Mutations in a nanobody modelled against a Novosphingobium zinc-binding protein

The target was a zinc-binding domain-containing protein from Novosphingobium, possibly a single domain of the full protein. The site lay where its strands, helices and loops met, and mixed hydrophobic and charged side chains.

Target sequence: MARCADGLKIANSIFEAAAWSYSIRLTCKCGHTAVFDPHALWWLFERRGWNGSFVQAKRRFYCSECKKQRSWRFTAITLETCSDPPTISLPMPDEPVWKRAINRFRG

Starting nanobody: QVQLVESGGGLVQSGDSLRLSCTASGRSIKDYGMGWYRQAPGKRRELVADISTRGRTNYADSVKGRFTISRDNTKDTVYLQMNSLKPEDTAVYYCNALLDWVRLDYWGKGTQVTVSS

The predicted pose of the binder on its target:
């Protein structure tokens, strides 16, 4: 069963955000921000073999304004779900790839 | 996918200028940090210049004051203006595109620049 708060499903990972069609906002301490399509971000992490939990995923990003790569200091970059449209593009997964992933989640 | 095609290389004399171009296809470069790298025979590839999505530039010490990187997002093209060329600038020059926020990058095939004395 999905975790919920106030009638909304709570996503703790990129995959869950994609499953429930929540966008993902990245915010750097310096104020730089972007919104990602969750399926595209999931596909990037899948191709890289990276852990997509929000706790672990934030370690994989860098902020070009701060010249930091892969922010391993947790206060530099945060991830949260949002309803805003994406502001930055990544390659999307092909539909069969995504369908296999979501089917495994439901089953 | 982003494909990058460099052009503008060639054989020139010491003191001459060249302008390299790198045109992207597949996606807009507006979200990519763009860079020029070079590799001379027997040496490792080195950063020459880069330019962020917001236009902030950075240069290797060996080219400061002589080279200028710029970008035109409406043409999906990044440029390297190379002035006062020296024989030690001889190399294959590669274009690189690095997506803002993530370490997803693409490389061109390179263009040869040869500077004779």
């Amino acid at each position: 069963m999905a975790r919920c708060a106030d009638g909304l499903k709570i996503a703790n990972s990129i995959f869950e955000a994609a499953a429930w069609s929540y966008s993902i906002r990245l915010t750097c301490k310096c104020g730089h921000t972007a919104v990602f399509d969750p399926h595209a971000l999931w596909w990037l992490f899948e191709r890289r073999g990276w852990n997509g939990s929000f706790v672990q995923a934030k370690r994989r990003f860098y902020c070009s304004e701060c010249k930091k790569q892969r922010s391993w200091r947790f206060t530099a970059i945060t991830l949260e779900t949002c309803s805003d449209p994406p502001t930055i593009s990544l390659p999307m997964p092909d539909e069969p790839v995504w369908k296999r992933a979501i089917n495994r989640f439901r089953g | 996918q982003v494909q990058l095609v460099e052009s503008g290389g060639g054989l020139v004399q010491s003191g001459d200028s060249l302008r390299l171009s790198c045109t992207a296809s597949g996606r807009s470069i507006k979200d990519y940090g763009m860079g020029w790298y070079r590799q001379a025979p027997g040496k490792r590839r080195e950063l020459v210049a880069d330019i962020s999505t917001r236009g902030r530039t950075n240069y290797a010490d060996s080219v400061k004051g002589r080279f200028t990187i710029s970008r035109d997002n409406t043409k999906d093209t990044v440029y390297l203006q190379m002035n006062s060329l020296k024989p030690e600038d001889t190399a294959v020059y590669y274009c690189n595109a690095l997506l803002d926020w993530v370490r997803l990058d693409y490389w061109g095939k390179g263009t040869q620049v040869t500077v004779s004395s």

Residues were numbered sequentially along each chain, without an antibody numbering scheme. The starting nanobody met the target mainly through CDR3, with further contacts from CDR1 and CDR2. All structures were predicted, and each effect came from comparing computed interfaces rather than from measurement. Every candidate was made from, and compared with, the best design so far, called the incumbent. Mutations always refer to the nanobody.

(1) W101→G, in CDR3, gave a candidate expected to be a much weaker binder than the starting design. The tryptophan had lain against target L26, T27, C28, H32, T33, A34, F36 and I77, with a main-chain hydrogen bond to target Y62. The glycine variant could not be placed reliably, which suggested that the indole ring anchored the loop.

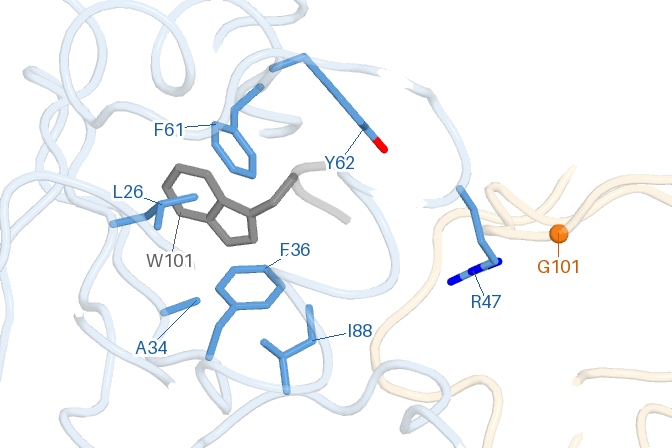
W101→G overlaid on the earlier pose near target L26, A34, F36 and Y62, with the old side chain gray, the new residue orange and target residues blue. The close-ups each come from a single predicted structure, whose polar contacts are dashed; some don't hold up in repeat predictions, and the text doesn't count them.

(2) With R103→S in CDR3, the nanobody was expected to bind more weakly. Serine kept the backbone hydrogen bond to target R48, but nanobody R56 and L99 lost their bonds to target S64 and Y62. The arginine may have helped to position the loop.

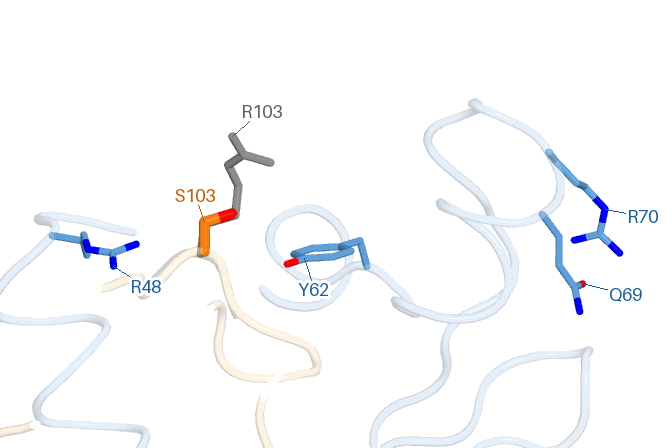
R103→S with target R48, Y62, Q69 and R70.

(3) The CDR1 mutation R27→W was also expected to make a weaker binder. Arginine had rested against target P91. Although an aromatic ring can stack on proline, no dependable complex emerged with tryptophan, so contacts could not explain the result.

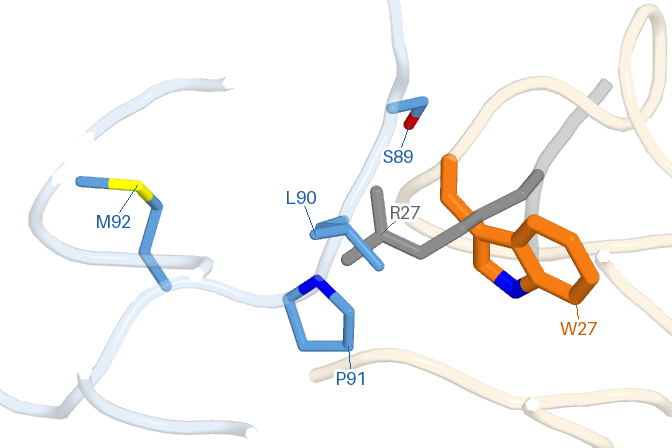
R27→W beside target S89, L90, P91 and M92.

(4) L99→I, in CDR3, lowered the expected binding strength. Leucine had touched target I88 and L90 and made a backbone hydrogen bond to target Y62, whereas isoleucine kept only the I88 contact. Neighboring residues both gained and lost contacts. Branching close to the backbone probably fitted this position less well.

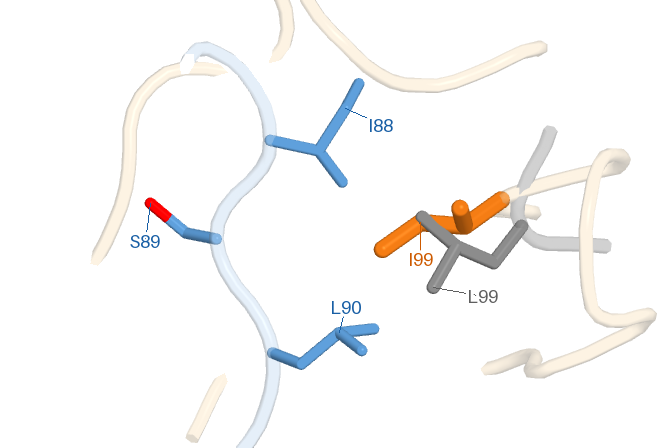
L99→I beside target I88, S89 and L90.

(5) The candidate carrying D100→E in CDR3 was expected to be a stronger binder and became the incumbent. Aspartate had hydrogen-bonded to target H32 and S64; the longer glutamate kept the S64 bond and lay against target I88. The pose shifted, bringing nanobody L98 to target K67 and W101 to target C63 and I88, while nanobody D31 and R54 gave up some contacts. The benefit may have come from this reseating of CDR3.

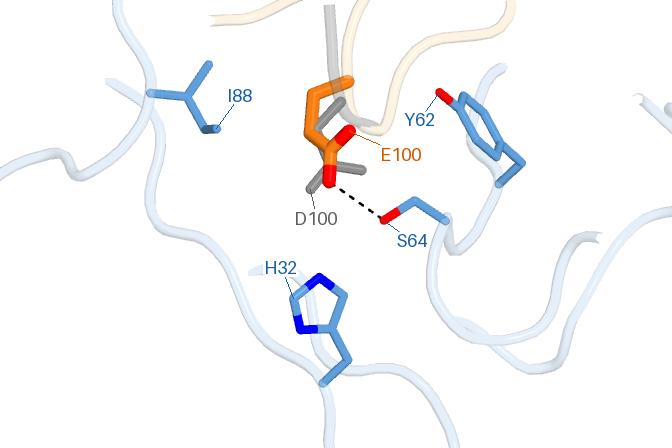
D100→E with target H32, Y62, S64 and I88.

(6) L99→Y produced what was expected to be a weaker binder than the new incumbent. Tyrosine retained leucine's contacts with target Y62 and L90 and added a hydrogen bond to the backbone of target S89, but nanobody W101 lost touch with target I88. As with isoleucine, the shape of the side chain seemed to suit the site less well than leucine's.

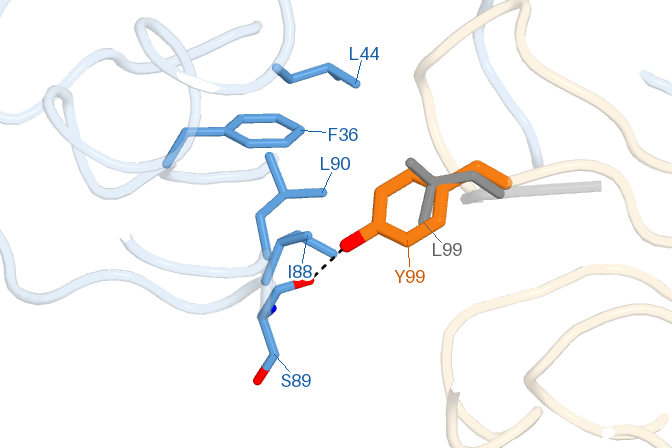
L99→Y among target F36, L44, I88, S89 and L90.

(7) For L104→W in CDR3, the expectation was weaker binding. Leucine had lain along target R48, and tryptophan reached target L44 as well. Nanobody L98, however, lost its contact with target K67, so the bulky ring may have disturbed the rest of the loop.

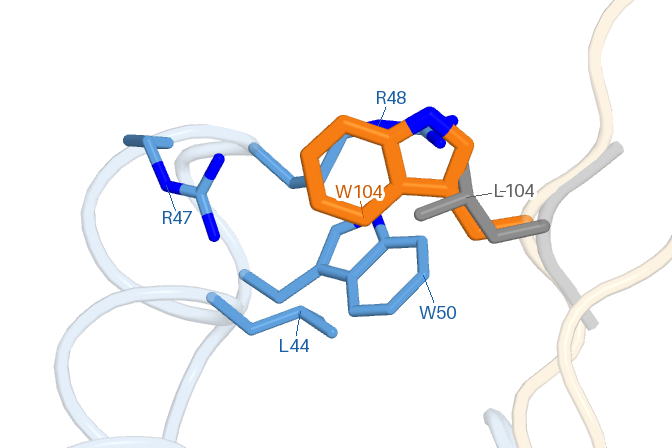
L104→W near target L44, R47, R48 and W50.

(8) Together, the CDR3 mutations L98→E, E100→Y and W101→F were expected to give a far weaker binder. They replaced the leucine lying against target Y62, K67 and W72, the glutamate bonded to target S64, and the tryptophan that covered the target's strands. The predicted placement was unreliable, and the loss could not be assigned to any one mutation.

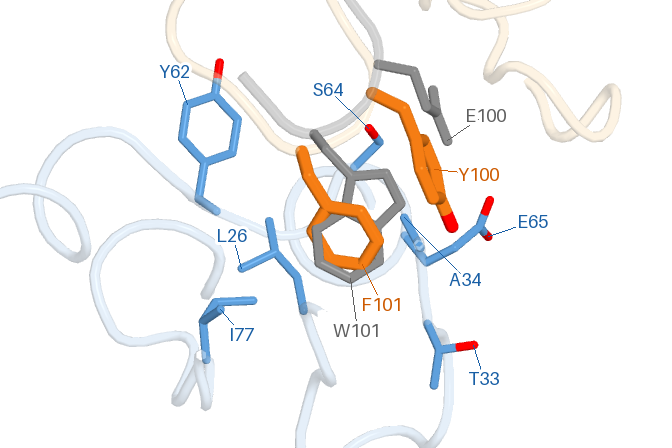
W101→F and E100→Y with target L26, A34, Y62, S64 and I77.

(9) A candidate combining K30→T in CDR1, D50→W in CDR2 and W101→A was expected to bind much more weakly. The lysine had only grazed target S89, and the aspartate target K67 and R70. No trustworthy complex was obtained. Removal of the indole was the likeliest cause, given the glycine result, although it was not isolated here.

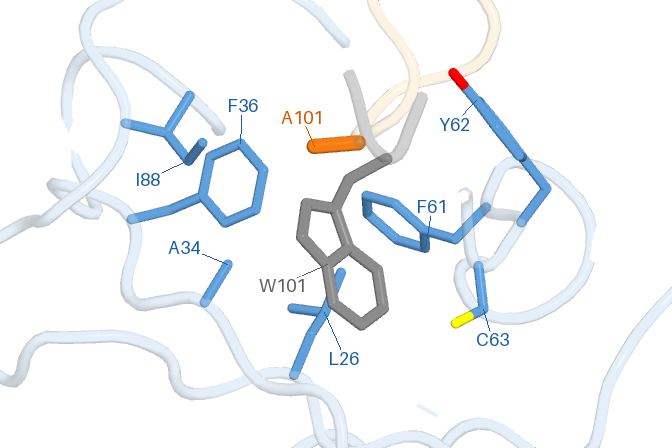
W101→A overlaid on the earlier pose, with target L26, A34, F36, F61 and Y62.

(10) L104→F left the nanobody a weaker expected binder. Phenylalanine extended leucine's contact with target R48 to target L44 and W50, but nanobody W101 lost target I88, and R103 lost a hydrogen bond to the backbone of target W72. Both aromatic residues tried here thus added local contacts while CDR3 lost others.

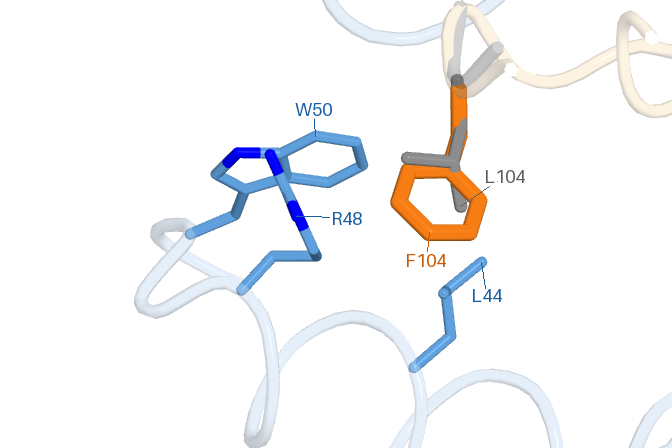
L104→F against target L44, R48 and W50.

(11) R54→Q in CDR2, with L98→T and V102→A in CDR3, sharply reduced the expected binding strength. Arginine had formed a salt bridge with target E65, leucine had touched target Y62, K67 and W72, and valine had sat among target F36, L44, W50 and F61. Losing a charge and hydrophobic bulk at once plausibly explained why the complex could not be modelled with confidence, but the contributions were inseparable.

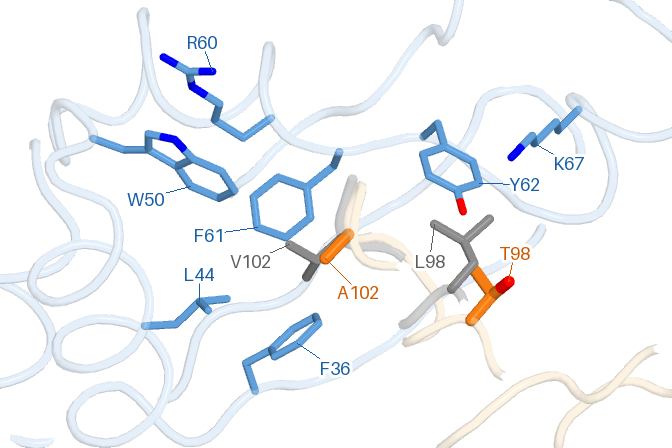
V102→A and L98→T with target F36, L44, W50, F61, Y62 and K67.

(12) After N58→S in CDR2, the nanobody was expected to bind about as well as the incumbent, which was retained. A hydrogen bond to target Q69 became a simple contact with the same residue, suggesting that this peripheral bond contributed little.

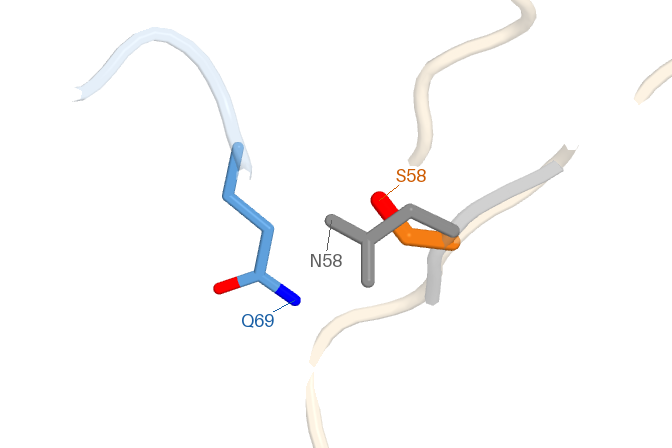
N58→S beside target Q69.

(13) V102→L on its own was expected to make a much weaker binder. Leucine kept valine's contacts with target F36 and F61 but lost target L44 and W50, touching target R60 instead. Nanobody R103 also came away from target F61 and Y62, and L98 from target K67. The hydrophobic pocket appeared too tight for the longer side chain.

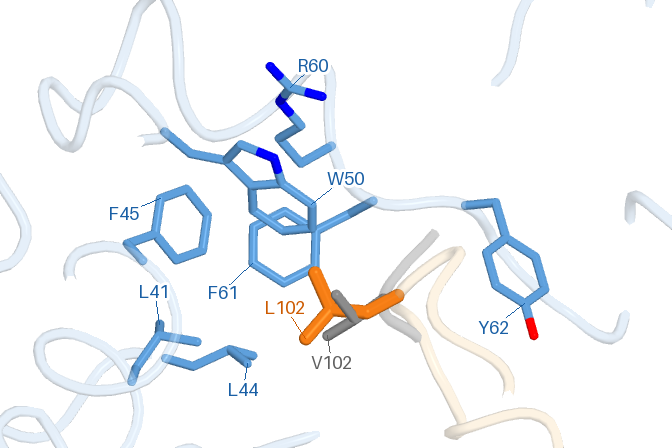
V102→L among target L44, W50, R60, F61 and Y62.

(14) The single mutation L98→T yielded a candidate expected to bind far more weakly. Threonine still touched target Y62 but no longer reached target K67 or W72, and nanobody W101 lost target I88. Leucine's longer nonpolar side chain probably suited these aromatic rings and the lysine's aliphatic stem. This mutation could by itself have accounted for much of the loss in candidate 11.

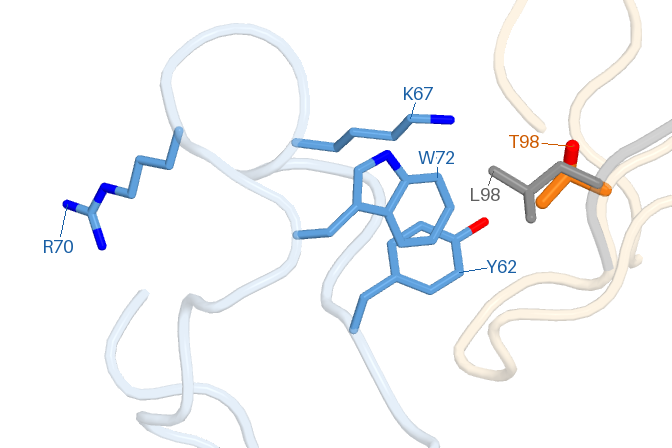
L98→T with target Y62, K67, R70 and W72.

(15) With R27→E, the nanobody was expected to be a stronger binder, and it replaced the incumbent, carrying D100→E forward. Glutamate stayed against target P91 but lacked arginine's hydrogen bond to the backbone of target S89. Nanobody K30 gained a bond to target S89 and D31 touched target I88, while W101 and R103 lost target I88 and W72, respectively. Negative charge may have been better suited to the vicinity of target R47, although no salt bridge appeared.

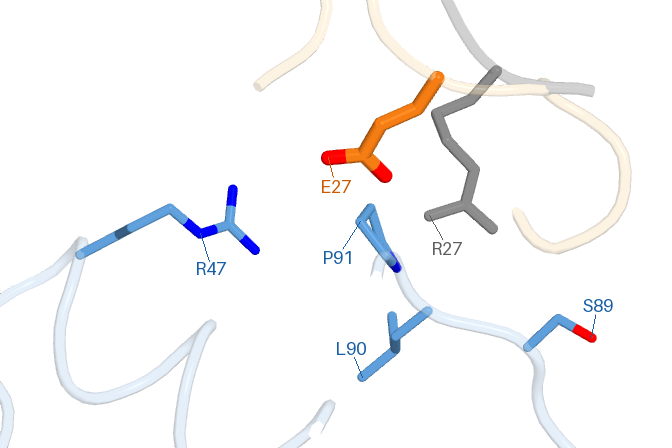
R27→E near target R47, S89, L90 and P91.

(16) D31→N in CDR1, with L104→D and D105→E in CDR3, gave a stronger expected binder that became the incumbent. Aspartate 104 exchanged leucine's contact with target L44 for one with target W50 and formed a salt bridge with target R48. Asparagine 31 only brushed the target loop where aspartate had engaged I88 and S89, and position 105 made no lasting contact before or after. Nanobody E27 left target P91 for salt bridges with target R47 and R48, and nanobody Y32 bonded to R48, while the K30 and E100 hydrogen bonds to target S89 and S64 disappeared. Charge pairing was a plausible source of the gain, but none of these mutations was tried alone.

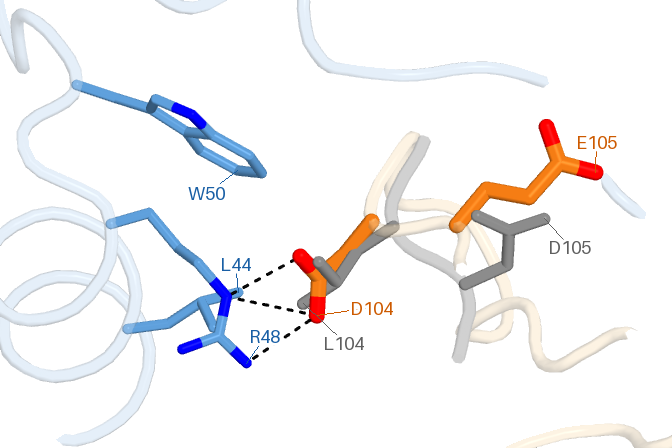
L104→D and D105→E with target L44, R48 and W50.

(17) W101→M was expected to be a much weaker binder than this incumbent. Methionine preserved the main-chain bond to target Y62 but touched only target L26 and H32, leaving behind the rest of the tryptophan's surface, including target A34, F36 and I77. Nanobody E27 and Y32 also lost their bonds to target R48. A flexible hydrophobic chain apparently could not stand in for a broad, flat ring.

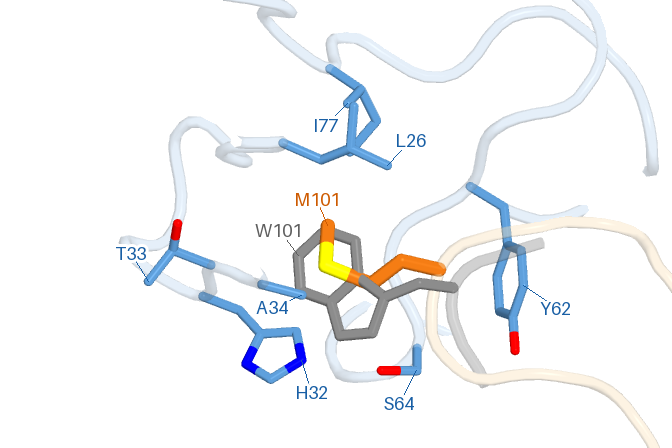
W101→M with target L26, H32, A34, Y62 and I77.

(18) Combining R54→G, W101→I and R103→P greatly weakened the expected binding. R54 had no persistent target contact by this stage, but R103 had lain against target R60, F61, Y62 and W72 and hydrogen-bonded to the backbones of R60 and F61. Proline lacks both that long side chain and a backbone NH, and isoleucine offers far less surface than tryptophan. The pose was uncertain, and either CDR3 mutation, or both, might have been responsible.

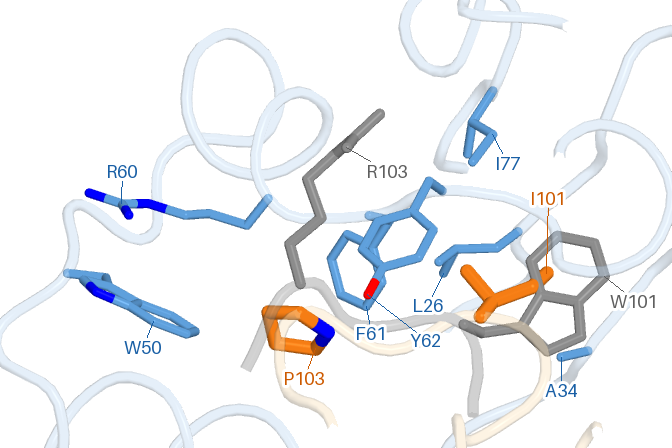
W101→I and R103→P with target L26, A34, R60, F61, Y62 and I77.

(19) For W101→F alone, a weaker binder was expected, though the loss was smaller than with methionine. Phenylalanine kept the main-chain bond to target Y62 and the contacts with target L26, H32, T33, A34, F36 and I77, but no longer reached target C28, C63 or S64. CDR1 gained contacts with the target's I88, S89 and P91 and lost its bonds to R47 and R48. The smaller ring seemed to fill the site only in part.

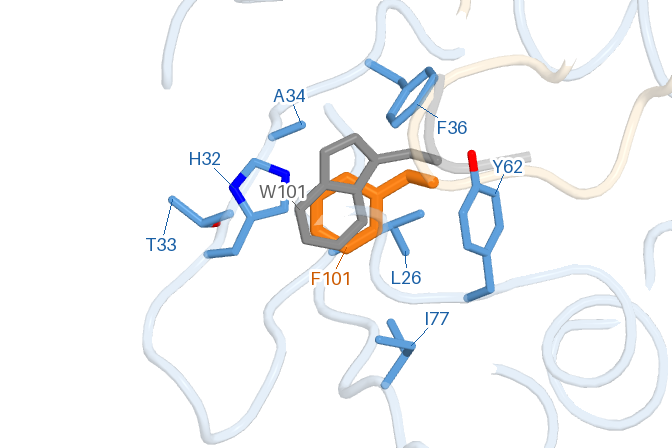
W101→F with target L26, H32, A34, F36, Y62 and I77.

Candidate 16 was the best design overall, carrying R27→E, D31→N, D100→E, L104→D and D105→E. Its interface was predicted with confidence, and it was expected to be a much stronger binder than the starting nanobody.

Final nanobody: QVQLVESGGGLVQSGDSLRLSCTASGESIKNYGMGWYRQAPGKRRELVADISTRGRTNYADSVKGRFTISRDNTKDTVYLQMNSLKPEDTAVYYCNALLEWVRDEYWGKGTQVTVSS

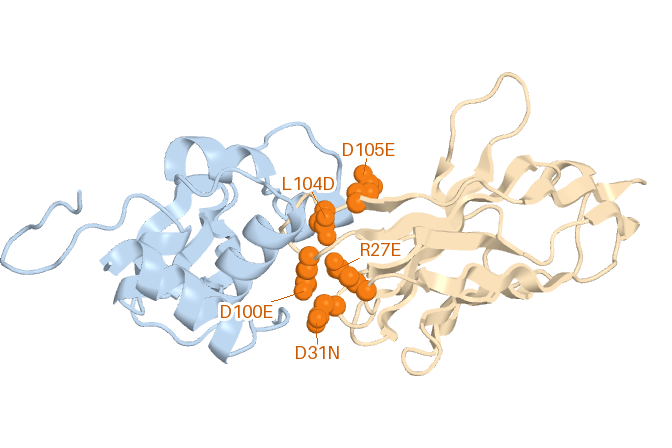
The final complex, with the target pale blue, the nanobody pale orange and side chains that differ from the start as orange spheres.

The predictions favored an interface carried by CDR3 positions 98 to 104. At its center, tryptophan 101 covered the target's strands around L26, A34, F36 and I77 and paired its backbone with target Y62. Beside it, the target's pocket of F36, L44, W50 and F61 preferred a compact valine at 102. Leucine was favored at 98, against target Y62 and K67, and at 99, against target L44 and L90. Arginine at 103 lay along target R60 to Y62, and glutamate did better than aspartate at 100, possibly through its effect on the pose. Around this core, the predictions favored acidic residues at 27 and 104 facing target R47 and R48, with nanobody Y32 and Y106 also bonding to R48, although aspartate 104 was assessed only in combination. They disfavored smaller residues at 101, a longer one at 102, threonine at 98, isoleucine or tyrosine at 99, serine at 103, and aromatic bulk at 27 or 104, where even the extra contacts made by rings at 104 did not improve expected binding.